Side-chain chemistry of a minibinder against a GIY-YIG domain protein

A surface that mixes charged and nonpolar groups poses a chemical problem: a binder must cover the greasy parts without stripping water from charges it cannot pair. The site studied here, on a GIY-YIG domain-containing protein from Bdellovibrionota, set leucine, methionine and tyrosine among glutamate, lysine and arginine. All structures and binding effects described here were computed, and none was measured in a laboratory.

Target sequence: MVLKNKKTSWDVYIIVTKSGRFYTGISLDMRRRFLEHKNNRVKKAKFFRSDPPLKIIYSEQYSTRSEALKREYQIKQMSKSEKRLLVGATK

Starting minibinder, 90 residues: SLSPAELARRIEELFREVRVATREMAKEAERLSGEHAEQVTALVHAGFQILPMLIVKPDEESLRAGQAALKTIRERFAEVMKAARAAAGQ

Computed backbone of the complex, before any changes:
């Protein structure tokens, strides 16, 4: 049986909120997920309930979900100042 | 010639060491100003590059490269902090 090759990548992303907090997540489509966080009462993460997402400020891509999950964990362990430096000088 | 289990253990150890180093350096970057802050910031960025490399290619070659990079980063950080303390004490 020959499996068709399908190109997929897992996004690891950071969203900054209106209040300046940082949220880290993974997705196969971070732009779709961002819109869910912004506009969809049921699908948005609890993190954004009273603190709306402003924009995606950082992303990386990985071939597998396992790689993306490992990277997400590493980023979540970073302090706020480390995340600012990862993203660049902003915030 | 590391076993898979020992390779994994050493990669995890390197992850912890890099995290400790980048957290300390990021803290100093906030406290410092001017060129010293920029130099420490560049070292934090160099440290950040080690982690994804080992996620994508978790092998002995990458482990050795990551260990060497961290050693260089630590040496440079010590040099920058020595210069910063000397400037502040004068």
């Amino acid at each position: 049986m020959v499996l068709k090759n399908k190109k997929t990548s897992w996004d690891v992303y950071i969203i900054v909120t209106k209040s300046g907090r940082f949220y880290t997540g993974i997705s196969l489509d971070m732009r779709r997920r961002f819109l869910e966080h912004k506009n969809n009462r049921v699908k948005k993460a609890k993190f954004f309930r009273s603190d709306p997402p402003l924009k995606i400020i950082y992303s990386e891509q990985y071939s597998t979900r396992s790689e993306a999950l490992k990277r997400e964990y590493q980023i979540k362990q970073m302090s706020k100042s480390e995340k600012r430096l990862l993203v660049g000088a902003t915030k | 010639s590391l076993s898979p289990a020992e390779l994994a253990r050493r990669i995890e150890e390197l992850f912890r060491e890099v995290r400790v180093a980048t957290r300390e350096m990021a803290k100093e970057a906030e406290r410092l100003s001017g060129e010293h802050a920029e130099q420490v910031t560049a070292l934090v960025h160099a440290g950040f590059q080690i982690l994804p490399m080992l996620i994508v290619k978790p092998d002995e070659e990458s482990l050795r490269a990551g260990q060497a990079a961290l050693k260089t980063i630590r040496e440079r950080f010590a040099e920058v902090m020595k210069a910063a303390r000397a400037a502040a004490g004068q």

In the starting model, binder helix 1 lay against target Gln77, Ser81, Glu82 and Arg84, while helix 2 ran from target Leu85 to Tyr62. Each mutant was made from, and compared with, the current lead, the best design up to that point.

Ile55Asp gave a large loss of predicted affinity. On binder helix 2, the isoleucine had nestled among target Tyr62, Glu67, Lys70, Arg71 and Gln74, whereas the mutant had no reliable binding mode. Long charged side chains have hydrocarbon stems, which aspartate was probably too short and polar to cover.

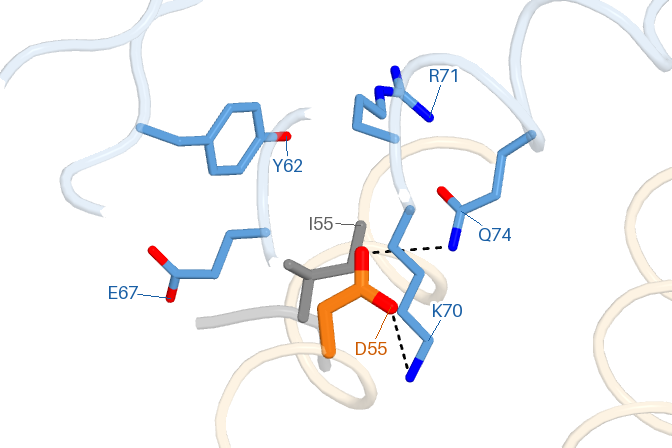
Ile55Asp beside target Tyr62, Glu67, Lys70, Arg71 and Gln74, with the old side chain gray, the new one orange and target residues blue. Dashes in these pictures mark polar contacts in a single prediction; a bond that most other predictions lack is treated as absent in the text.

Pro52Trp was examined next, and predicted binding was greatly diminished. The helix 2 proline had rested on target Arg71, but with tryptophan the binder could not be placed with confidence. The large indole may not have fitted.

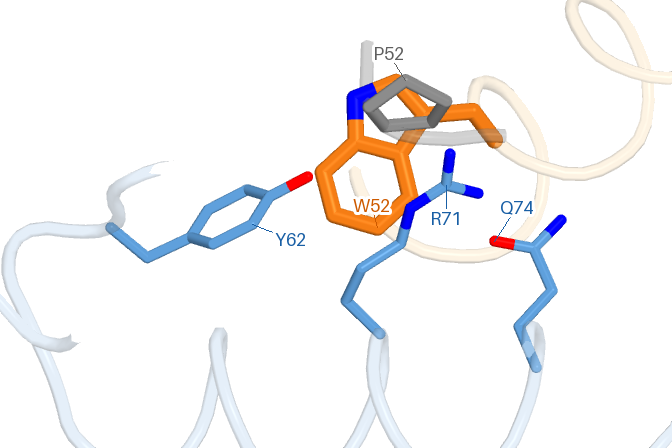
Pro52Trp with target Tyr62, Arg71 and Gln74.

According to the model, Ile55Gln likely weakened binding severely. Isoleucine's contacts around target Tyr62 and Arg71 again gave way to an uncertain complex. Since glutamine is neutral, the two mutants together suggested a need for nonpolar packing, beyond merely avoiding negative charge.

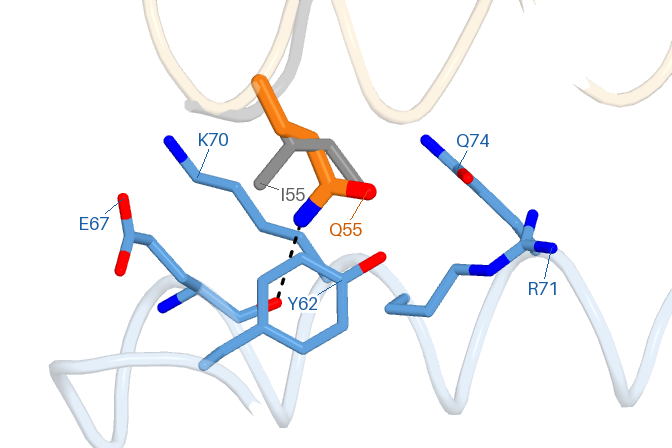
Ile55Gln with target Tyr62, Glu67, Lys70, Arg71 and Gln74.

The binder was changed by Phe15Gln, and predicted binding improved. Both side chains, on helix 1, only grazed target Gln74. Elsewhere, binder Arg23 gained packing against target Glu82, and binder Arg19 lost its packing against target Gln77. These shifts did not clearly explain the gain. The mutant became the current lead.

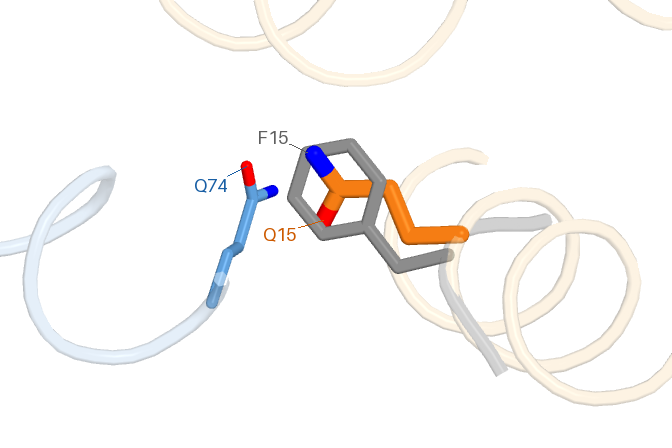
Phe15Gln with target Gln74.

Arg19Ile + Thr22Ile + Phe48Lys was expected to leave the binder far less able to bind. On helix 1, Arg19 had brushed target Glu82 and Thr22 had hydrogen-bonded to it, while Phe48 on helix 2 had covered target Met78, Glu82, Leu85 and Leu86. No convincing complex remained. Placing a charge on that largely greasy patch was a plausible cause, but the three mutations were not separated.

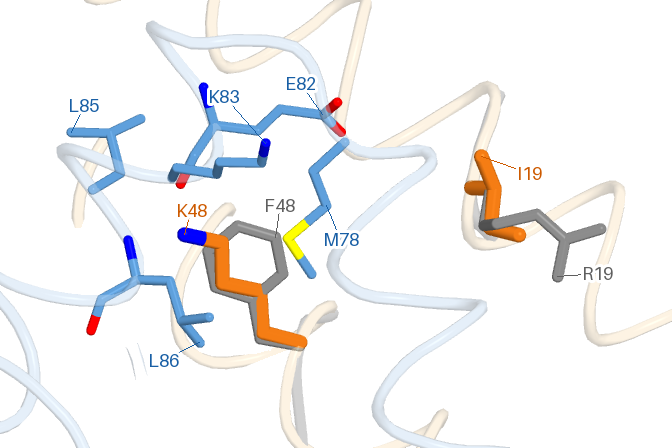
Phe48Lys and Arg19Ile, laid onto the earlier design's pose, with target Met78, Glu82, Lys83, Leu85 and Leu86.

For Thr22Val + Val56Lys + Ala78Pro, the prediction was stronger binding. Binder Val22 gave up threonine's hydrogen bond and only skimmed target Glu82. Lys56, on helix 2, leaned on target Tyr62 as valine had, and position 78, on helix 3, made no lasting contact before or after. Packing of binder Pro52 on target Arg71 and of binder Ile55 on target Gln74 was lost. The contacts did not account for the gain, and no single mutation could be credited. All three passed into the current lead.

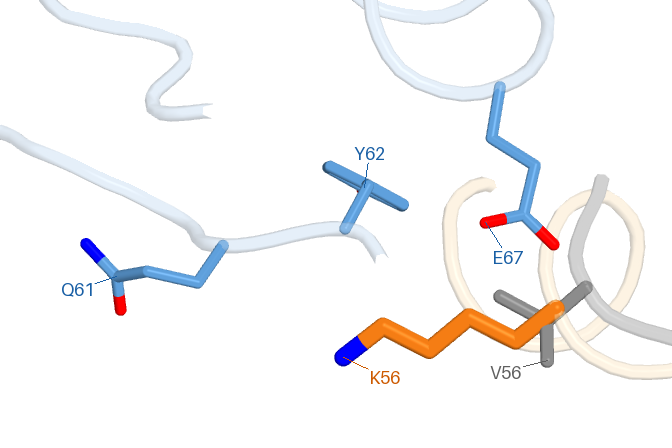
Val56Lys with target Gln61, Tyr62 and Glu67.

Lys56Asp brought a steep fall in predicted affinity. Lysine had lain against target Tyr62, whereas aspartate put a negative charge near target Glu67. Repulsion between the carboxylates probably outweighed the renewed packing of binder Pro52 on target Arg71.

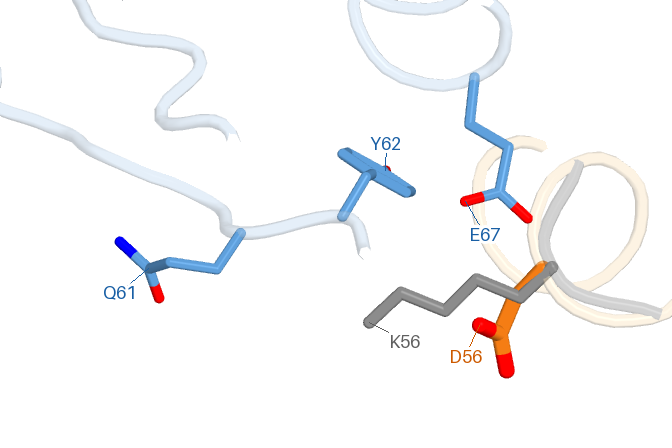
Lys56Asp with target Gln61, Tyr62 and Glu67.

When Lys56Arg was examined, modelled binding was essentially unaffected. Arginine kept the positive charge and the contact with target Tyr62, and added a hydrogen bond to the backbone of target Gln61. An exposed hydrogen bond competes with water, which may explain the lack of benefit. Lysine was retained.

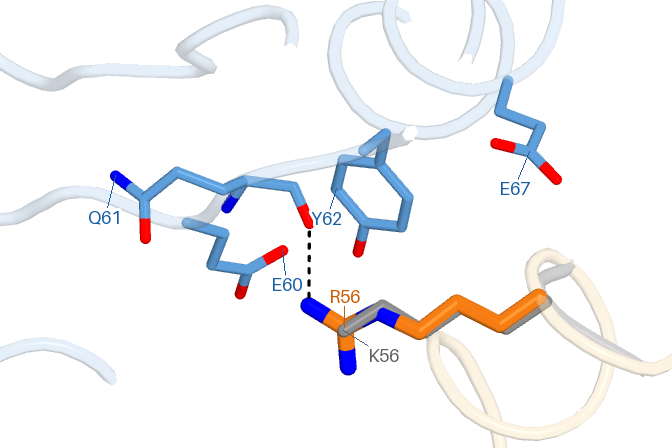
Lys56Arg with target Glu60, Gln61, Tyr62 and Glu67.

The model indicated that Pro52Ile likely enhanced binding. Proline had hardly reached target Glu60, Tyr62 and Arg71, but isoleucine settled against Glu60 and Arg71. Binder Val22 and Ala26 also gained packing on target Glu82, while binder Phe48 lost it. Isoleucine probably filled the space without tryptophan's bulk, and its backbone NH may have steadied the helix. This mutant became the current lead.

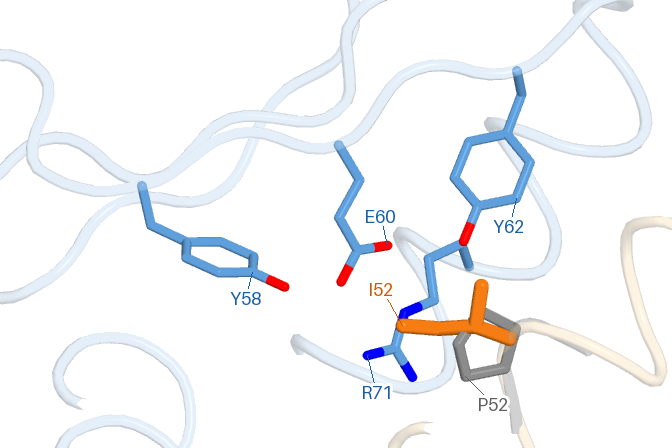
Pro52Ile with target Tyr58, Glu60, Tyr62 and Arg71.

The binder was altered by Phe48Glu, and severe impairment of predicted binding followed. The ring had covered target Met78, Leu85 and Leu86, and with glutamate no dependable arrangement emerged. Burying a carboxylate against these nonpolar residues, near target Glu82, was presumably costly.

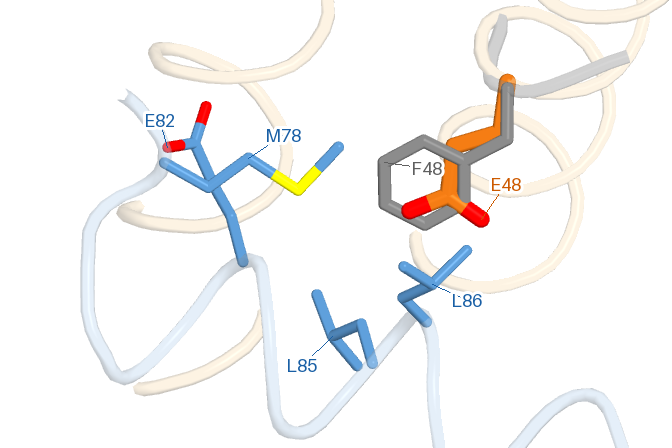
Phe48Glu, laid onto the earlier design's pose, with target Met78, Glu82, Leu85 and Leu86.

His45Arg was predicted to leave the binder about as able to bind as before. The helix 2 histidine had hydrogen-bonded to the backbone of target Leu85 and touched target Ala89. Arginine kept only the latter contact, suggesting that the hydrogen bond contributed little. The current lead was unchanged.

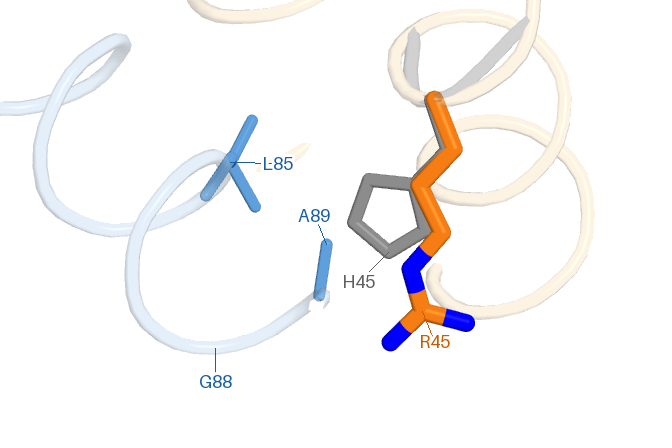
His45Arg with target Leu85, Gly88 and Ala89.

For Val22Tyr, the prediction was much weaker binding. Valine had fitted against target Glu82, but the tyrosine mutant had no well-defined placement. Since both threonine and valine had been accommodated, the ring was probably too large.

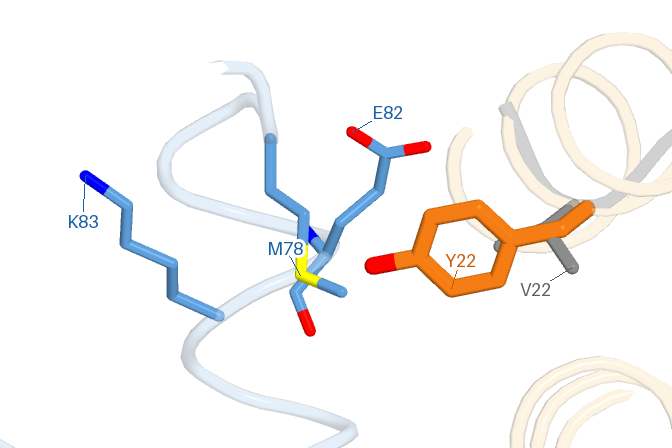
Val22Tyr, laid onto the earlier design's pose, with target Met78, Glu82 and Lys83.

Thr72Glu left predicted affinity about level. Neither residue at this helix 3 position made a persistent target contact, so the new charge presumably stayed in solvent. It was not carried forward.

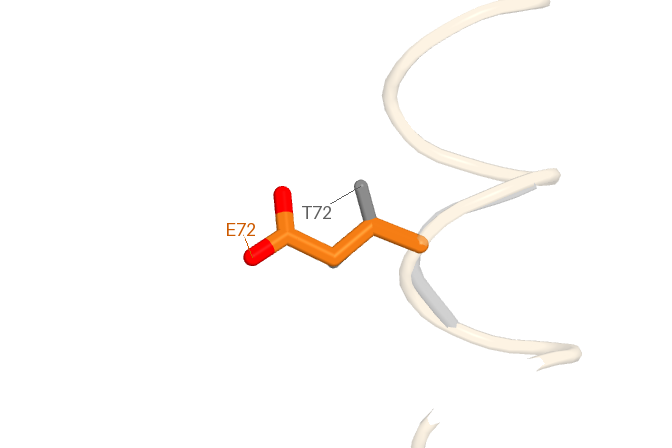
Thr72Glu, with no target residue near enough to be drawn.

Arg23His was examined, and computed binding hardly changed. The helix 1 arginine had hydrogen-bonded to the backbone of target Gln77 and engaged target Glu82 through packing, a salt bridge and a bond from its own backbone. Histidine kept that backbone bond to Glu82 and made a side-chain hydrogen bond to it, apparently an adequate substitute. Arginine stayed.

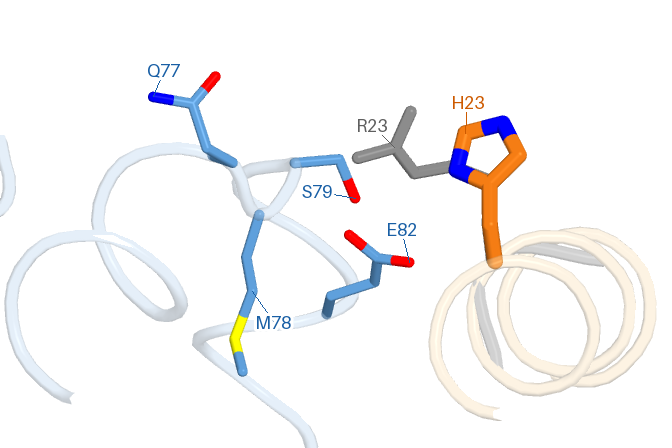
Arg23His with target Gln77, Met78, Ser79 and Glu82.

By the model's account, Lys56Arg, now alongside binder Ile52, likely had no appreciable effect. In this background lysine and arginine both touched target Tyr62 and bonded to the backbone of target Gln61. The two appeared interchangeable, and lysine remained.

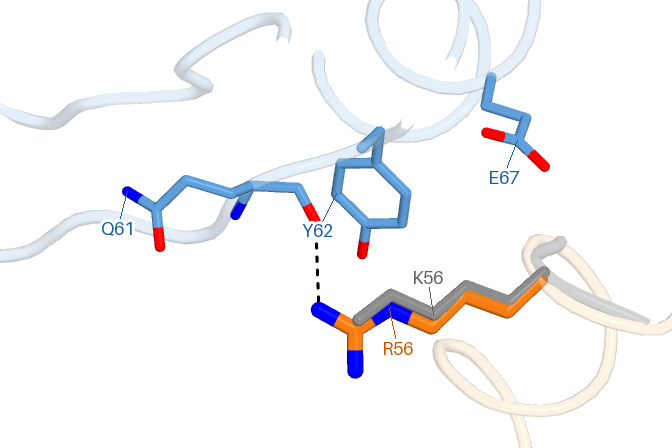
Lys56Arg with target Gln61, Tyr62 and Glu67.

The binder was changed by His45Asn, with no net effect on predicted binding. Asparagine lost the hydrogen bond to target Leu85 and the packing on target Ala89, merely brushing both. It was not adopted, but it supported the inference that this position was peripheral.

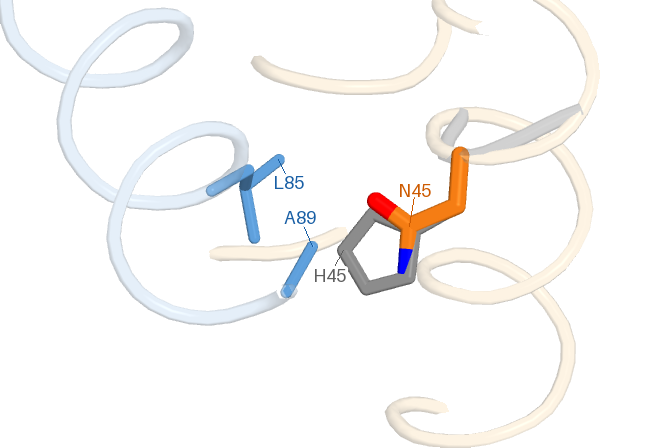
His45Asn with target Leu85 and Ala89.

Ala26Ile + Glu30Ala + Phe48Tyr was expected to make the binder much less able to bind. On helix 1, Ala26 had sat against target Glu82, and Glu30 had touched target Ser81 and formed a salt bridge with target Arg84. Binder Phe48 had covered the methionine and leucine patch. The mutant yielded no trustworthy complex. Crowding, a lost charge pair or a buried hydroxyl could each have been responsible.

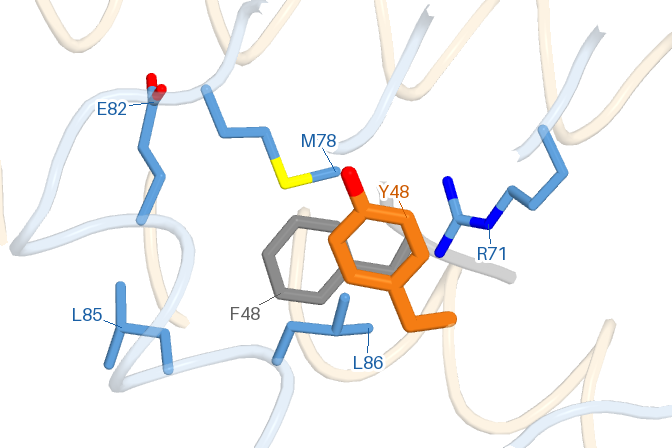
Phe48Tyr with target Arg71, Met78, Glu82, Leu85 and Leu86.

For Arg23Lys, the prediction was little change in binding. Lysine still lay against target Glu82 but lacked arginine's salt bridge and hydrogen bonds, so that elaborate network seemed dispensable. The current lead kept arginine.

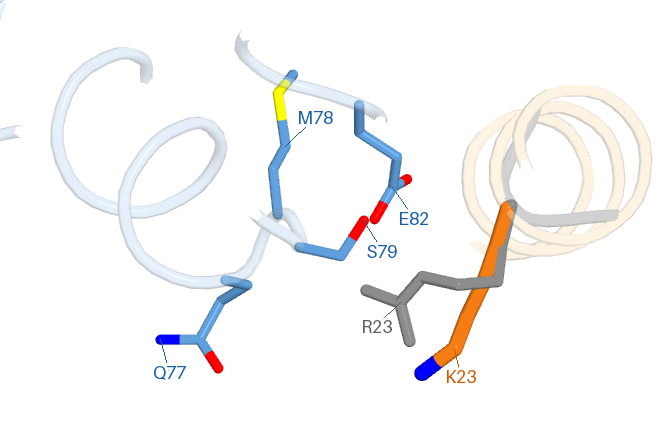
Arg23Lys with target Gln77, Met78, Ser79 and Glu82.

Ile52Asn produced a large drop in predicted affinity. Packing against target Glu60 and Arg71 was exchanged for a hydrogen bond to target Tyr62, and binder Lys56 lost its bond to the backbone of target Gln61. The new polar contact apparently could not replace a well-fitted nonpolar side chain.

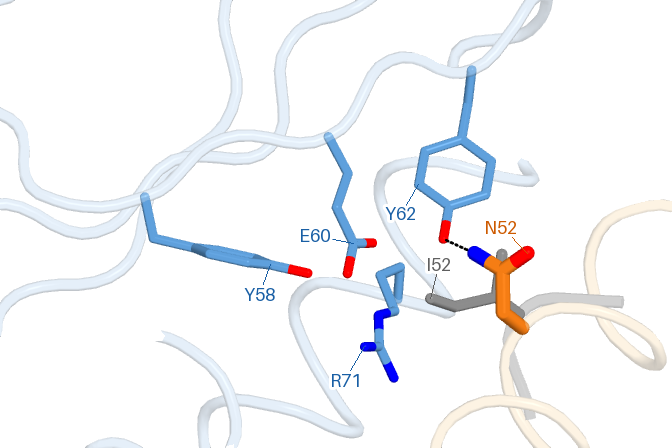
Ile52Asn with target Tyr58, Glu60, Tyr62 and Arg71.

The best design overall carried Phe15Gln + Thr22Val + Pro52Ile + Val56Lys + Ala78Pro. It was predicted to bind far better than the starting design, through a confidently modelled interface.

Final sequence: SLSPAELARRIEELQREVRVAVREMAKEAERLSGEHAEQVTALVHAGFQILIMLIKKPDEESLRAGQAALKTIRERFPEVMKAARAAAGQ

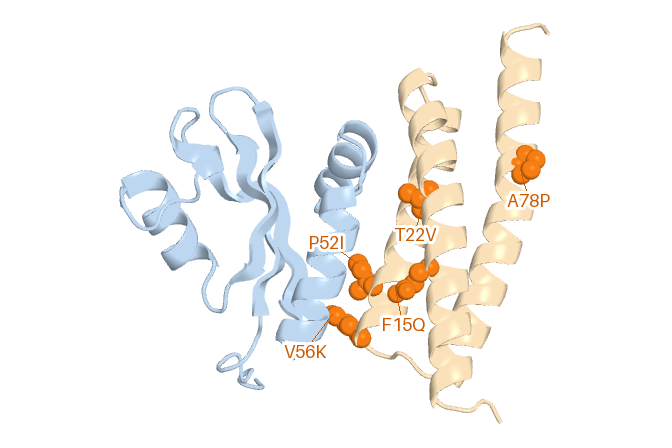
The whole final complex, with the target pale blue, the binder pale orange and side chains that differ from the start as orange spheres.

The predictions favored an interface carried by nonpolar side chains on binder helix 2: Phe48 on target Met78, Leu85 and Leu86; Ile52 on target Glu60 and Arg71; and Ile55 among target Tyr62, Glu67, Lys70 and Arg71. Lysine or arginine suited binder position 56, and a compact residue such as valine suited position 22. Glutamine was preferred to phenylalanine at 15, for unclear reasons. Binder Ala26 and Glu30 made contacts but were never tested alone, while positions 23, 45 and 72 tolerated the substitutions tried. The predictions argued against charge at binder position 48, polar replacements at 52 and 55, large aromatic rings at 22 and 52, and an acid at 56, next to target Glu67.